The target was a DUF2553 family protein from Xylanibacillus composti.

Target sequence: MQIHIEQASMERTEDKRFVGKVYVRVEGHKQPYEIIVDSKNMKDWGYALYFQRDSGPEEEIDALDAYIDEHEDVFERIVQAAKDAYQEGKERD

Starting nanobody, numbered sequentially along the chain: QVKLEESGGGSVQAGGSLRLSCAASGHIHPLSYVGWFRQVPGKEREGVARILVITGSTWYADSVRDRFTISQDNAKNTVYLQMNSLKLEDTAIYYCTLELYYSRSGAGRYEVWGQGTQVTVSS

Computed backbone of the complex, before any changes:
């Protein structure tokens, strides 16, 4: 599965949680995705997976979810994109 | 189990405004989206707007961007849809939705839908 990270951002909420938003496109899939990652400590990450805009085939989003769950390097790449965006935001401010 | 209760629908002339409310009973996971879909009879449901509970980040369909505003009041566990500059094509049944597709230890889609509230825009 070829996953392209299109855009990433991260913010810290008022309750001190880190929340990243990562837009991804999968080659051959009909719709792009939004992945929300969260952590209190920048070490332990959860995620939620959504279609970015219009709903696409349910079997495609389920396949992406399984792929991320099976491939820790892919998940780490997604989280790192959000972390990098957060650091860039701090350096500008 | 979370339940969603919609209110605020009704009839209005084109160019007018309405405000829909969606009150949730029960706990909402912070990574959930709460939002609105609409359906014109004989057509498929379409997404209108949604808000990510934990951050307040919003999304809008192109057809409603700049006319509709979604917001939340976490103290009341309620989401609002302010609909301005209403057009005839906005006539539909509006459904409040809660979505969570949360995975790391197992796949599952969690969806809750309200009963729907009618919005009718007349000329």
């Amino acid at each position: 599965m070829q996953i392209h990270i299109e855009q990433a951002s991260m913010e810290r909420t008022e309750d001190k949680r880190f929340v990243g938003k990562v837009y991804v496109r999968v080659e051959g899939h009909k719709q792009p995705y939004e992945i929300i990652v969260d952590s209190k400590n920048m070490k332990d990450w959860g995620y939620a997976l959504y279609f970015q805009r219009d709903s696409g085939p349910e079997e495609e989003i389920d396949a992406l979810d399984a792929y991320i769950d099976e491939h820790e390097d892919v998940f780490e790449r997604i989280v790192q994109a959000a972390k990098d965006a957060y650091q860039e935001g701090k350096e500008r401010d | 189990q979370v339940k969603l209760e919609e209110s605020g629908g009704g009839s209005v002339q084109a160019g007018g405004s309405l405000r829909l409310s969606c009150a949730a009973s029960g706990h909402i996971h912070p990574l959930s989206y709460v939002g609105w879909f609409r359906q014109v009879p004989g057509k498929e449901r379409e997404g209108v707007a949604r808000i990510l509970v934990i951050t307040g980040s919003t999304w809008y369909a192109d057809s409603v961007r700049d006319r509709f505003t979604i917001s939340q009041d976490n103290a009341k566990n309620t989401v609002y849809l302010q609909m301005n500059s209403l057009k005839l094509e906005d006539t539909a049944i509006y459904y409040c939705t809660l979505e969570l597709y949360y995975s790391r230890s197992g796949a599952g889609r969690y969806e809750v839908w309200g009963q729907g509230t009618q919005v009718t825009v007349s000329s």

All structures and effects described here were predicted by computer, and none was measured.

The first design combined L52K in CDR2 with L100Y in CDR3. L52 had rested against target I36, while L100 only grazed target Y50. The pair was predicted to weaken binding greatly, and no reliable pose emerged. A charge beside I36 may have been costly, but the mutations were not separated.

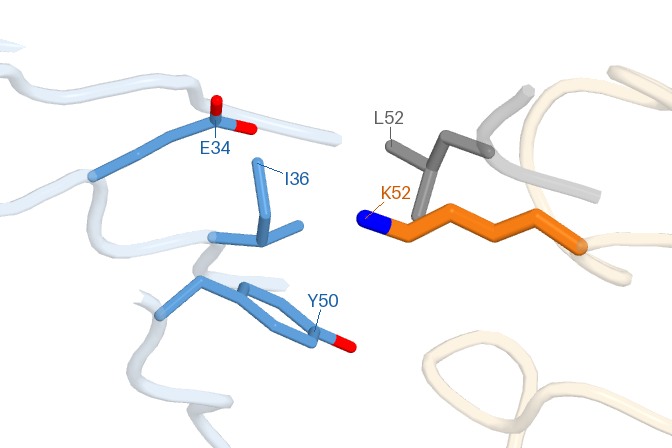
L52K near target E34, I36 and Y50, with the old side chain gray, the new one orange and target residues blue. Each close-up shows one of several predicted models, with close polar atoms joined by dashes; the text counts only contacts that most of the models share.

Y101L replaced a CDR3 tyrosine that paired backbones with target L49, packed against L49 and I61, and hydrogen-bonded to D62. Predicted binding was essentially unchanged, and the starting sequence remained the incumbent. The leucine gave up those contacts and leaned on target Y50, suggesting that the tyrosine was dispensable.

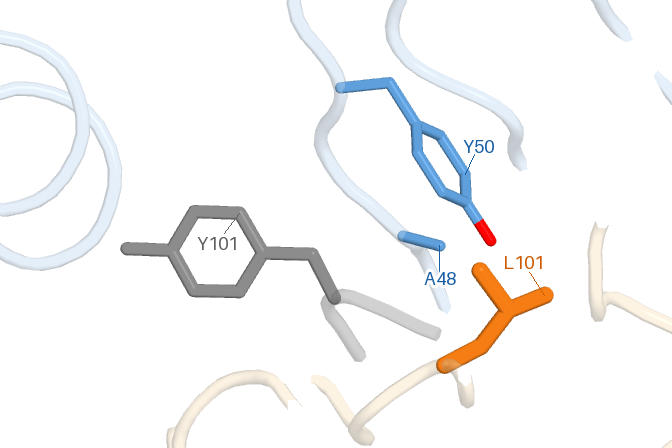
Y101L with target A48 and Y50, the old binder overlaid on the new pose.

Y33M, L100W and Y101W came together. Besides the two CDR3 positions beside the target's L49–Y50 strand, this changed Y33 in CDR1, which hydrogen-bonded to target E34 and packed against E34 and Y50. The design was predicted to bind far more weakly and had no dependable pose. Adjacent tryptophans may have crowded the strand, and methionine could not replace the tyrosine hydroxyl.

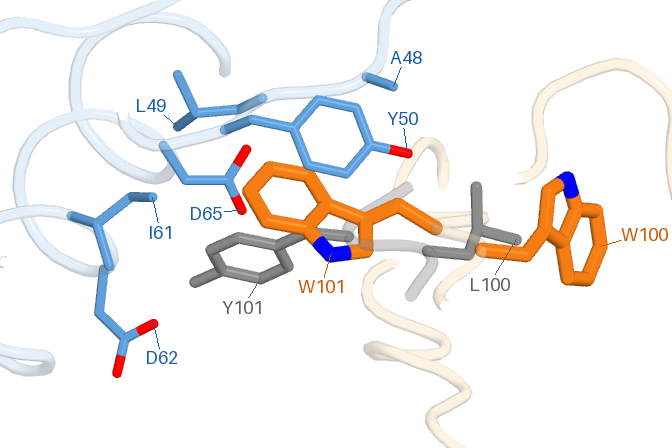
Y101W and L100W overlaid on the earlier pose, with target A48, L49, Y50, I61, D62 and D65.

I54Y enlarged a CDR2 residue lying against target R17 and V19. It was predicted to weaken binding. The tyrosine kept both contacts and added a hydrogen bond to R17, so the contacts alone did not explain the loss.

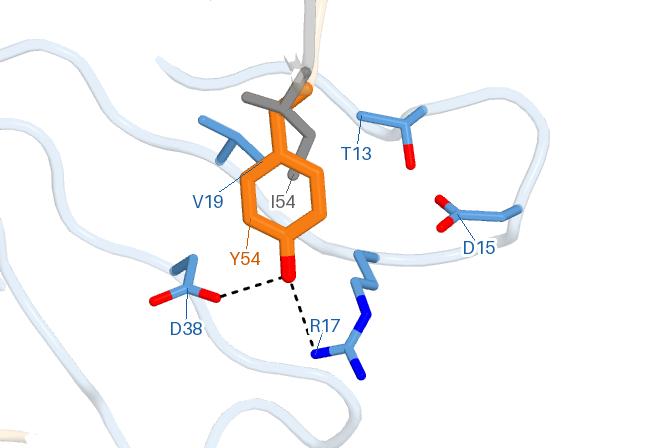
I54Y with target T13, D15, R17, V19 and D38.

A107H altered a CDR3 residue with no consistent target contact. The predicted effect was negligible, and the incumbent stayed. Histidine found no steady partner either, as expected for a position away from the interface.

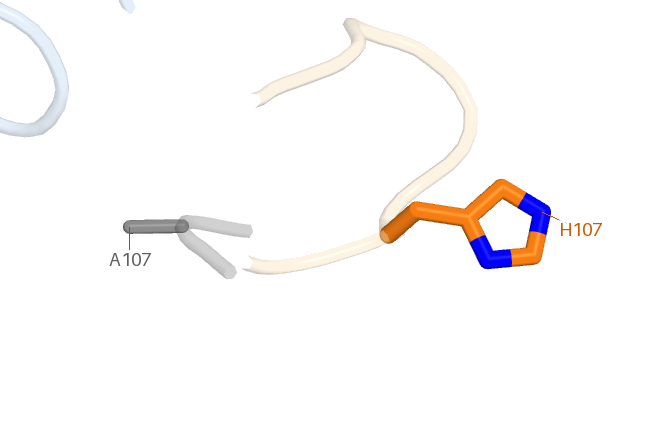
A107H, the old binder overlaid on the new pose, with no target residue near enough to draw.

The next design carried L31E, Y33N and S103G. In CDR1, L31 packed against target D38 and A48 and bonded through its backbone to Y50, while Y33 engaged E34 and Y50. S103 in CDR3 brushed target Y47 and D65. Predicted binding fell sharply, leaving no trustworthy pose. A carboxylate beside target D38 and the loss of the ring at binder position 33 were both plausible causes.

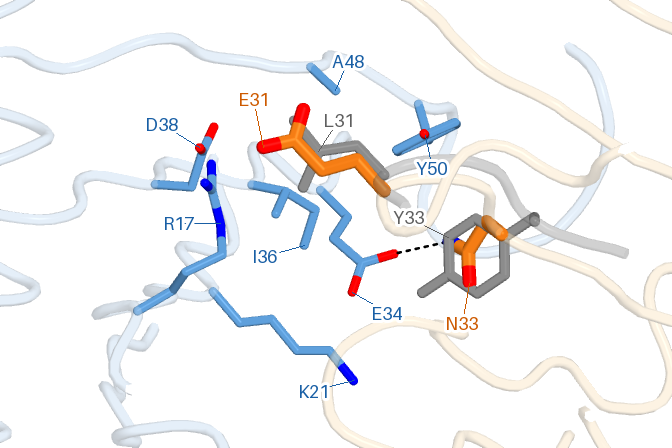
L31E and Y33N with target R17, K21, E34, I36, D38, A48 and Y50.

L31V and I54S shortened the side chains facing target D38 and A48, and R17 and V19, respectively. This design was predicted to bind about as tightly as the incumbent and was not kept. Valine preserved the leucine's contacts and also reached target I36, whereas serine only skimmed T13 and V19. Binder Y102 gained packing and a hydrogen bond with target D38, and binder R50 bonded to the target's R53 backbone, perhaps offsetting the lost packing.

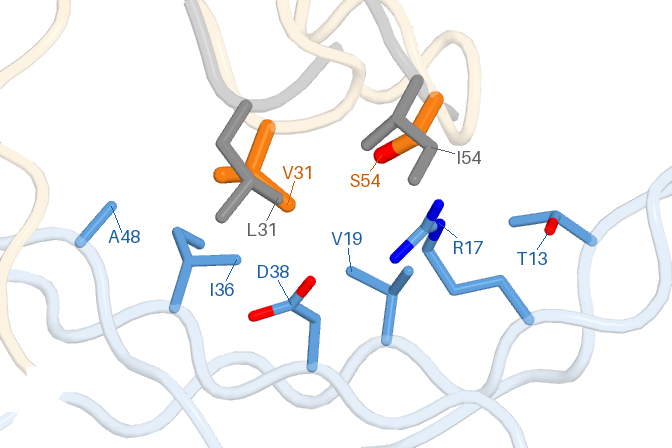
L31V and I54S with target T13, R17, V19, I36, D38 and A48.

T55L changed a CDR2 threonine that sat against target E11 and V19. It was predicted to strengthen binding, and this design became the incumbent. Leucine kept the same partners, probably covering V19 and the aliphatic part of E11 more fully. Nearby, binder R50 gained a hydrogen bond to the target's R53 backbone, and binder W59 settled against target D54.

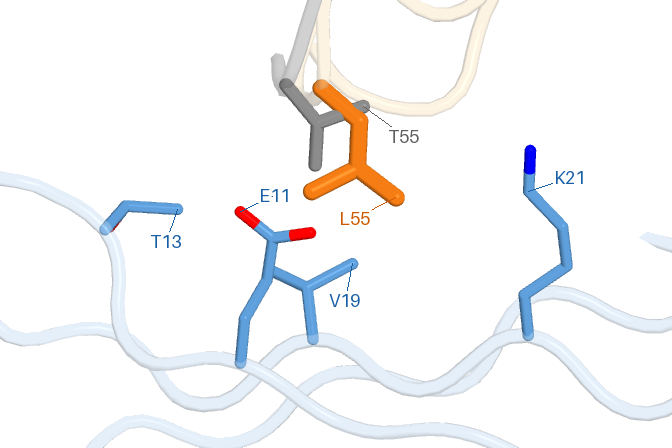
T55L with target E11, T13, V19 and K21.

L52I swapped the leucine against target I36 for its isomer. The result was predicted to bind much more weakly. Isoleucine still touched I36, but the newly gained contacts of binder R50 and W59 disappeared. Branching closer to the backbone may have shifted how CDR2 sat on the target.

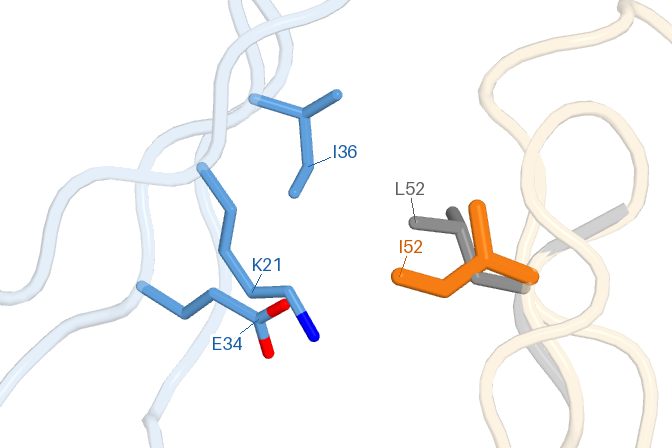
L52I with target K21, E34 and I36.

L31F, L55Y and L100F put rings in place of three leucines: L31 against target D38 and A48, L55 against E11 and V19, and L100 at the edge of A48 and Y50. Together they were predicted to weaken binding severely. No credible pose was found; excess bulk seemed likely, though at which site was unclear.

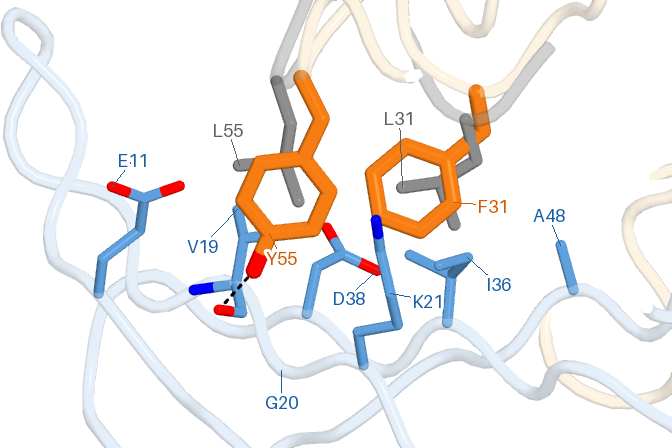
L31F and L55Y with target E11, V19, G20, K21, I36, D38 and A48.

Another design joined Y33F, L100Y and R109K. Y33 hydrogen-bonded to target E34 and packed against Y50, L100 lightly touched A48 and Y50, and R109 in CDR3 formed salt bridges with E58 and D62. A large loss of binding was predicted. Phenylalanine kept the packing but lost the E34 bond, lysine bridged only to E58, and Y100 added nothing. Hydrogen bonds from binder S57 to target K21 and binder S103 to target D65 also vanished. These polar losses probably added up.

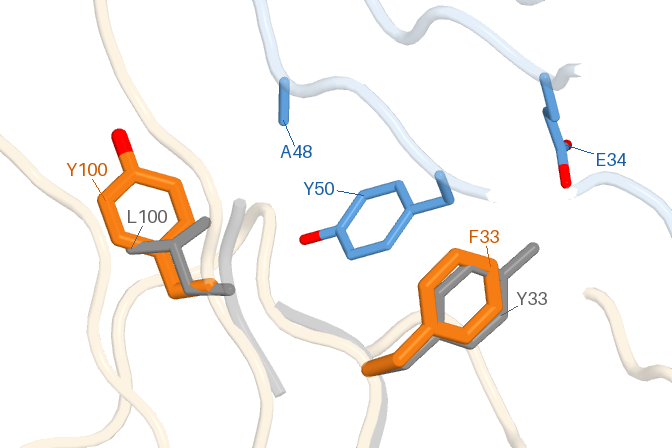
Y33F and L100Y with target E34, A48 and Y50.

L31G removed the side chain that lay against target D38 and A48. This mutation alone was predicted to weaken binding drastically, and the pose became uncertain. Since valine had been tolerated, the site probably needed a modest hydrophobic group, although glycine may also have loosened CDR1.

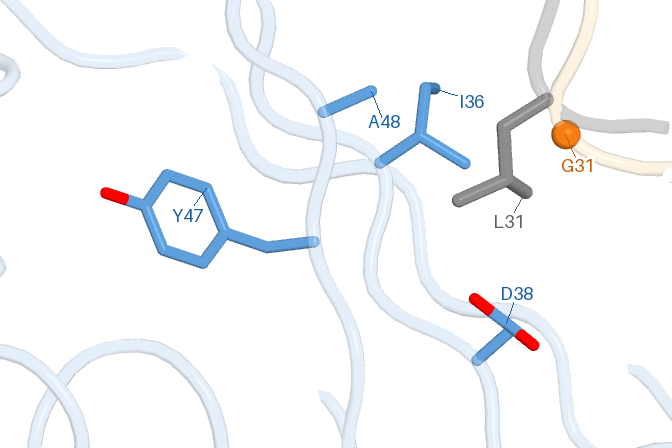
L31G with target I36, D38, Y47 and A48.

P30D and E99Q changed a CDR1 proline without a steady partner and a CDR3 glutamate whose backbone bonded to target Y50. The design was predicted to bind more tightly and took over as incumbent. D30 formed a salt bridge with target R17, Q99 retained the backbone bond, and framework G47 gained a backbone hydrogen bond to target D54. Either the new ion pair or the removal of a negative charge near an acidic surface could have helped.

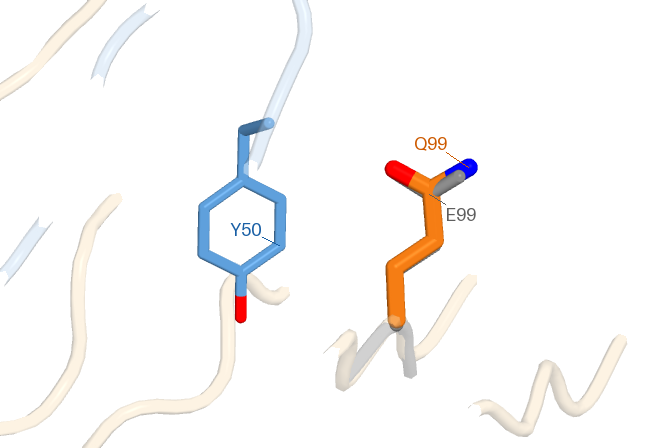
E99Q with target Y50.

L100N, Y101G and E111V all fell in CDR3. L100 grazed target Y50; Y101 paired backbones with L49, packed against L49, I61 and D65, and bonded to D62; E111 had no lasting contact. The combination was predicted to strengthen binding and became the incumbent. G101 kept the pairing and added a backbone bond to target Y50, while N100 stayed marginal and V111 remained clear of the target. Binder Q99 now packed against target Y50 and binder R109 against I61, although binder L55 lost a contact with target K21 and binder S103 a bond to Y47. Removing the ring may have let the loop settle closer, but no mutation was isolated.

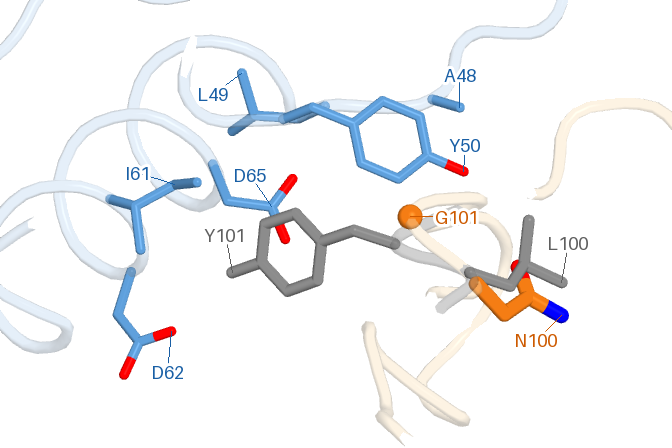
Y101G and L100N with target A48, L49, Y50, I61, D62 and D65.

D30Q and G101D replaced the aspartate bridging to target R17 and the glycine bonded to L49 and Y50. The pair was predicted to bind far more weakly. Q30 offered R17 only a hydrogen bond, and D101, while keeping the backbone bonds and packing against that strand, put a negative charge near target D65. Binder R109 lost target I61, and binder I54 lost T13. Less favorable electrostatics at both sites was a likely explanation.

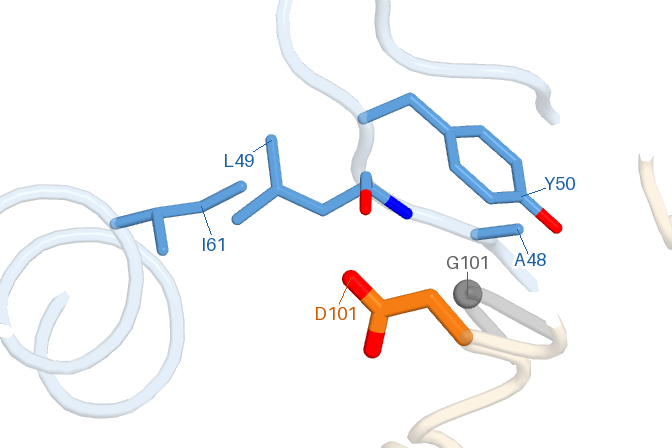
G101D with target A48, L49, Y50 and I61.

Y33N, G101S and Y102R changed the tyrosine on target E34 and Y50, the glycine along L49 and Y50, and a CDR3 tyrosine resting on Y47. They were predicted to weaken binding greatly. N33 and R102 scarcely reached those partners, while S101 still bonded to the strand and packed against target A48 and Y50. Binder L31 lost A48, and binder D30 came near the like-charged target D15. The loss of both rings probably mattered, though serine could not be cleared.

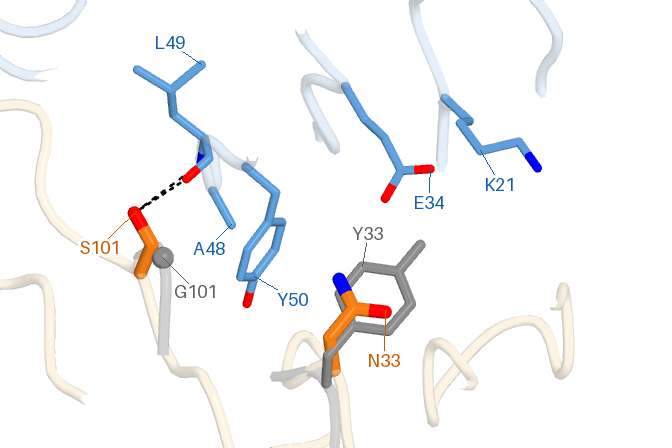
G101S and Y33N with target K21, E34, A48, L49 and Y50.

The best design overall carried P30D, T55L, E99Q, L100N, Y101G and E111V. It was predicted to bind far more tightly than the starting nanobody, with a confidently modelled interface.

Final sequence: QVKLEESGGGSVQAGGSLRLSCAASGHIHDLSYVGWFRQVPGKEREGVARILVILGSTWYADSVRDRFTISQDNAKNTVYLQMNSLKLEDTAIYYCTLQNGYSRSGAGRYVVWGQGTQVTVSS

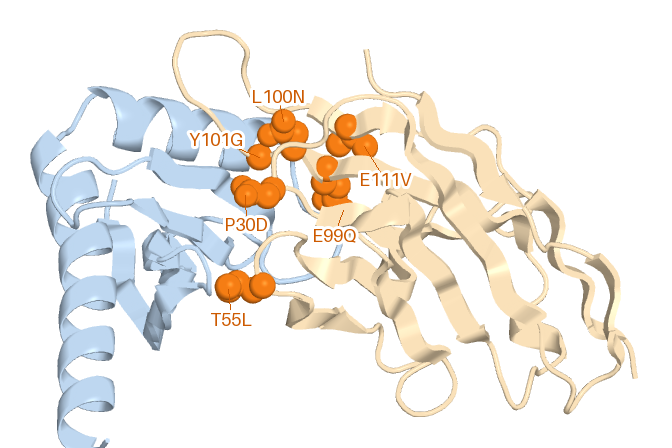
The final complex, with the target pale blue, the binder pale orange and side chains differing from the start as orange spheres.

The predictions favored a binder whose backbone at positions 31, 99 and 101 hydrogen-bonded to the target's L49–Y50 strand, with glycine at 101 in the best design. Around this, they favored aliphatic side chains: leucine or valine at 31 against target D38 and A48, leucine specifically at 52, and leucine at 55 over target V19. Tyrosine suited binder position 33, against target E34 and Y50, and probably 102, against Y47. Charges were best matched, with binder D30 at target R17 and binder R109 among target E58, D62 and D65. Binder R50 and W59 held the target's F51–D54 stretch, and S57 and S103 bonded to target K21 and D65, respectively.

The predictions disfavored glycine at binder position 31, isoleucine at 52 and tyrosine at 54. On evidence from combined mutations only, they also argued against replacing Y33, aromatics at 100, and acidic residues at 31 or 101, near the target's own carboxylates.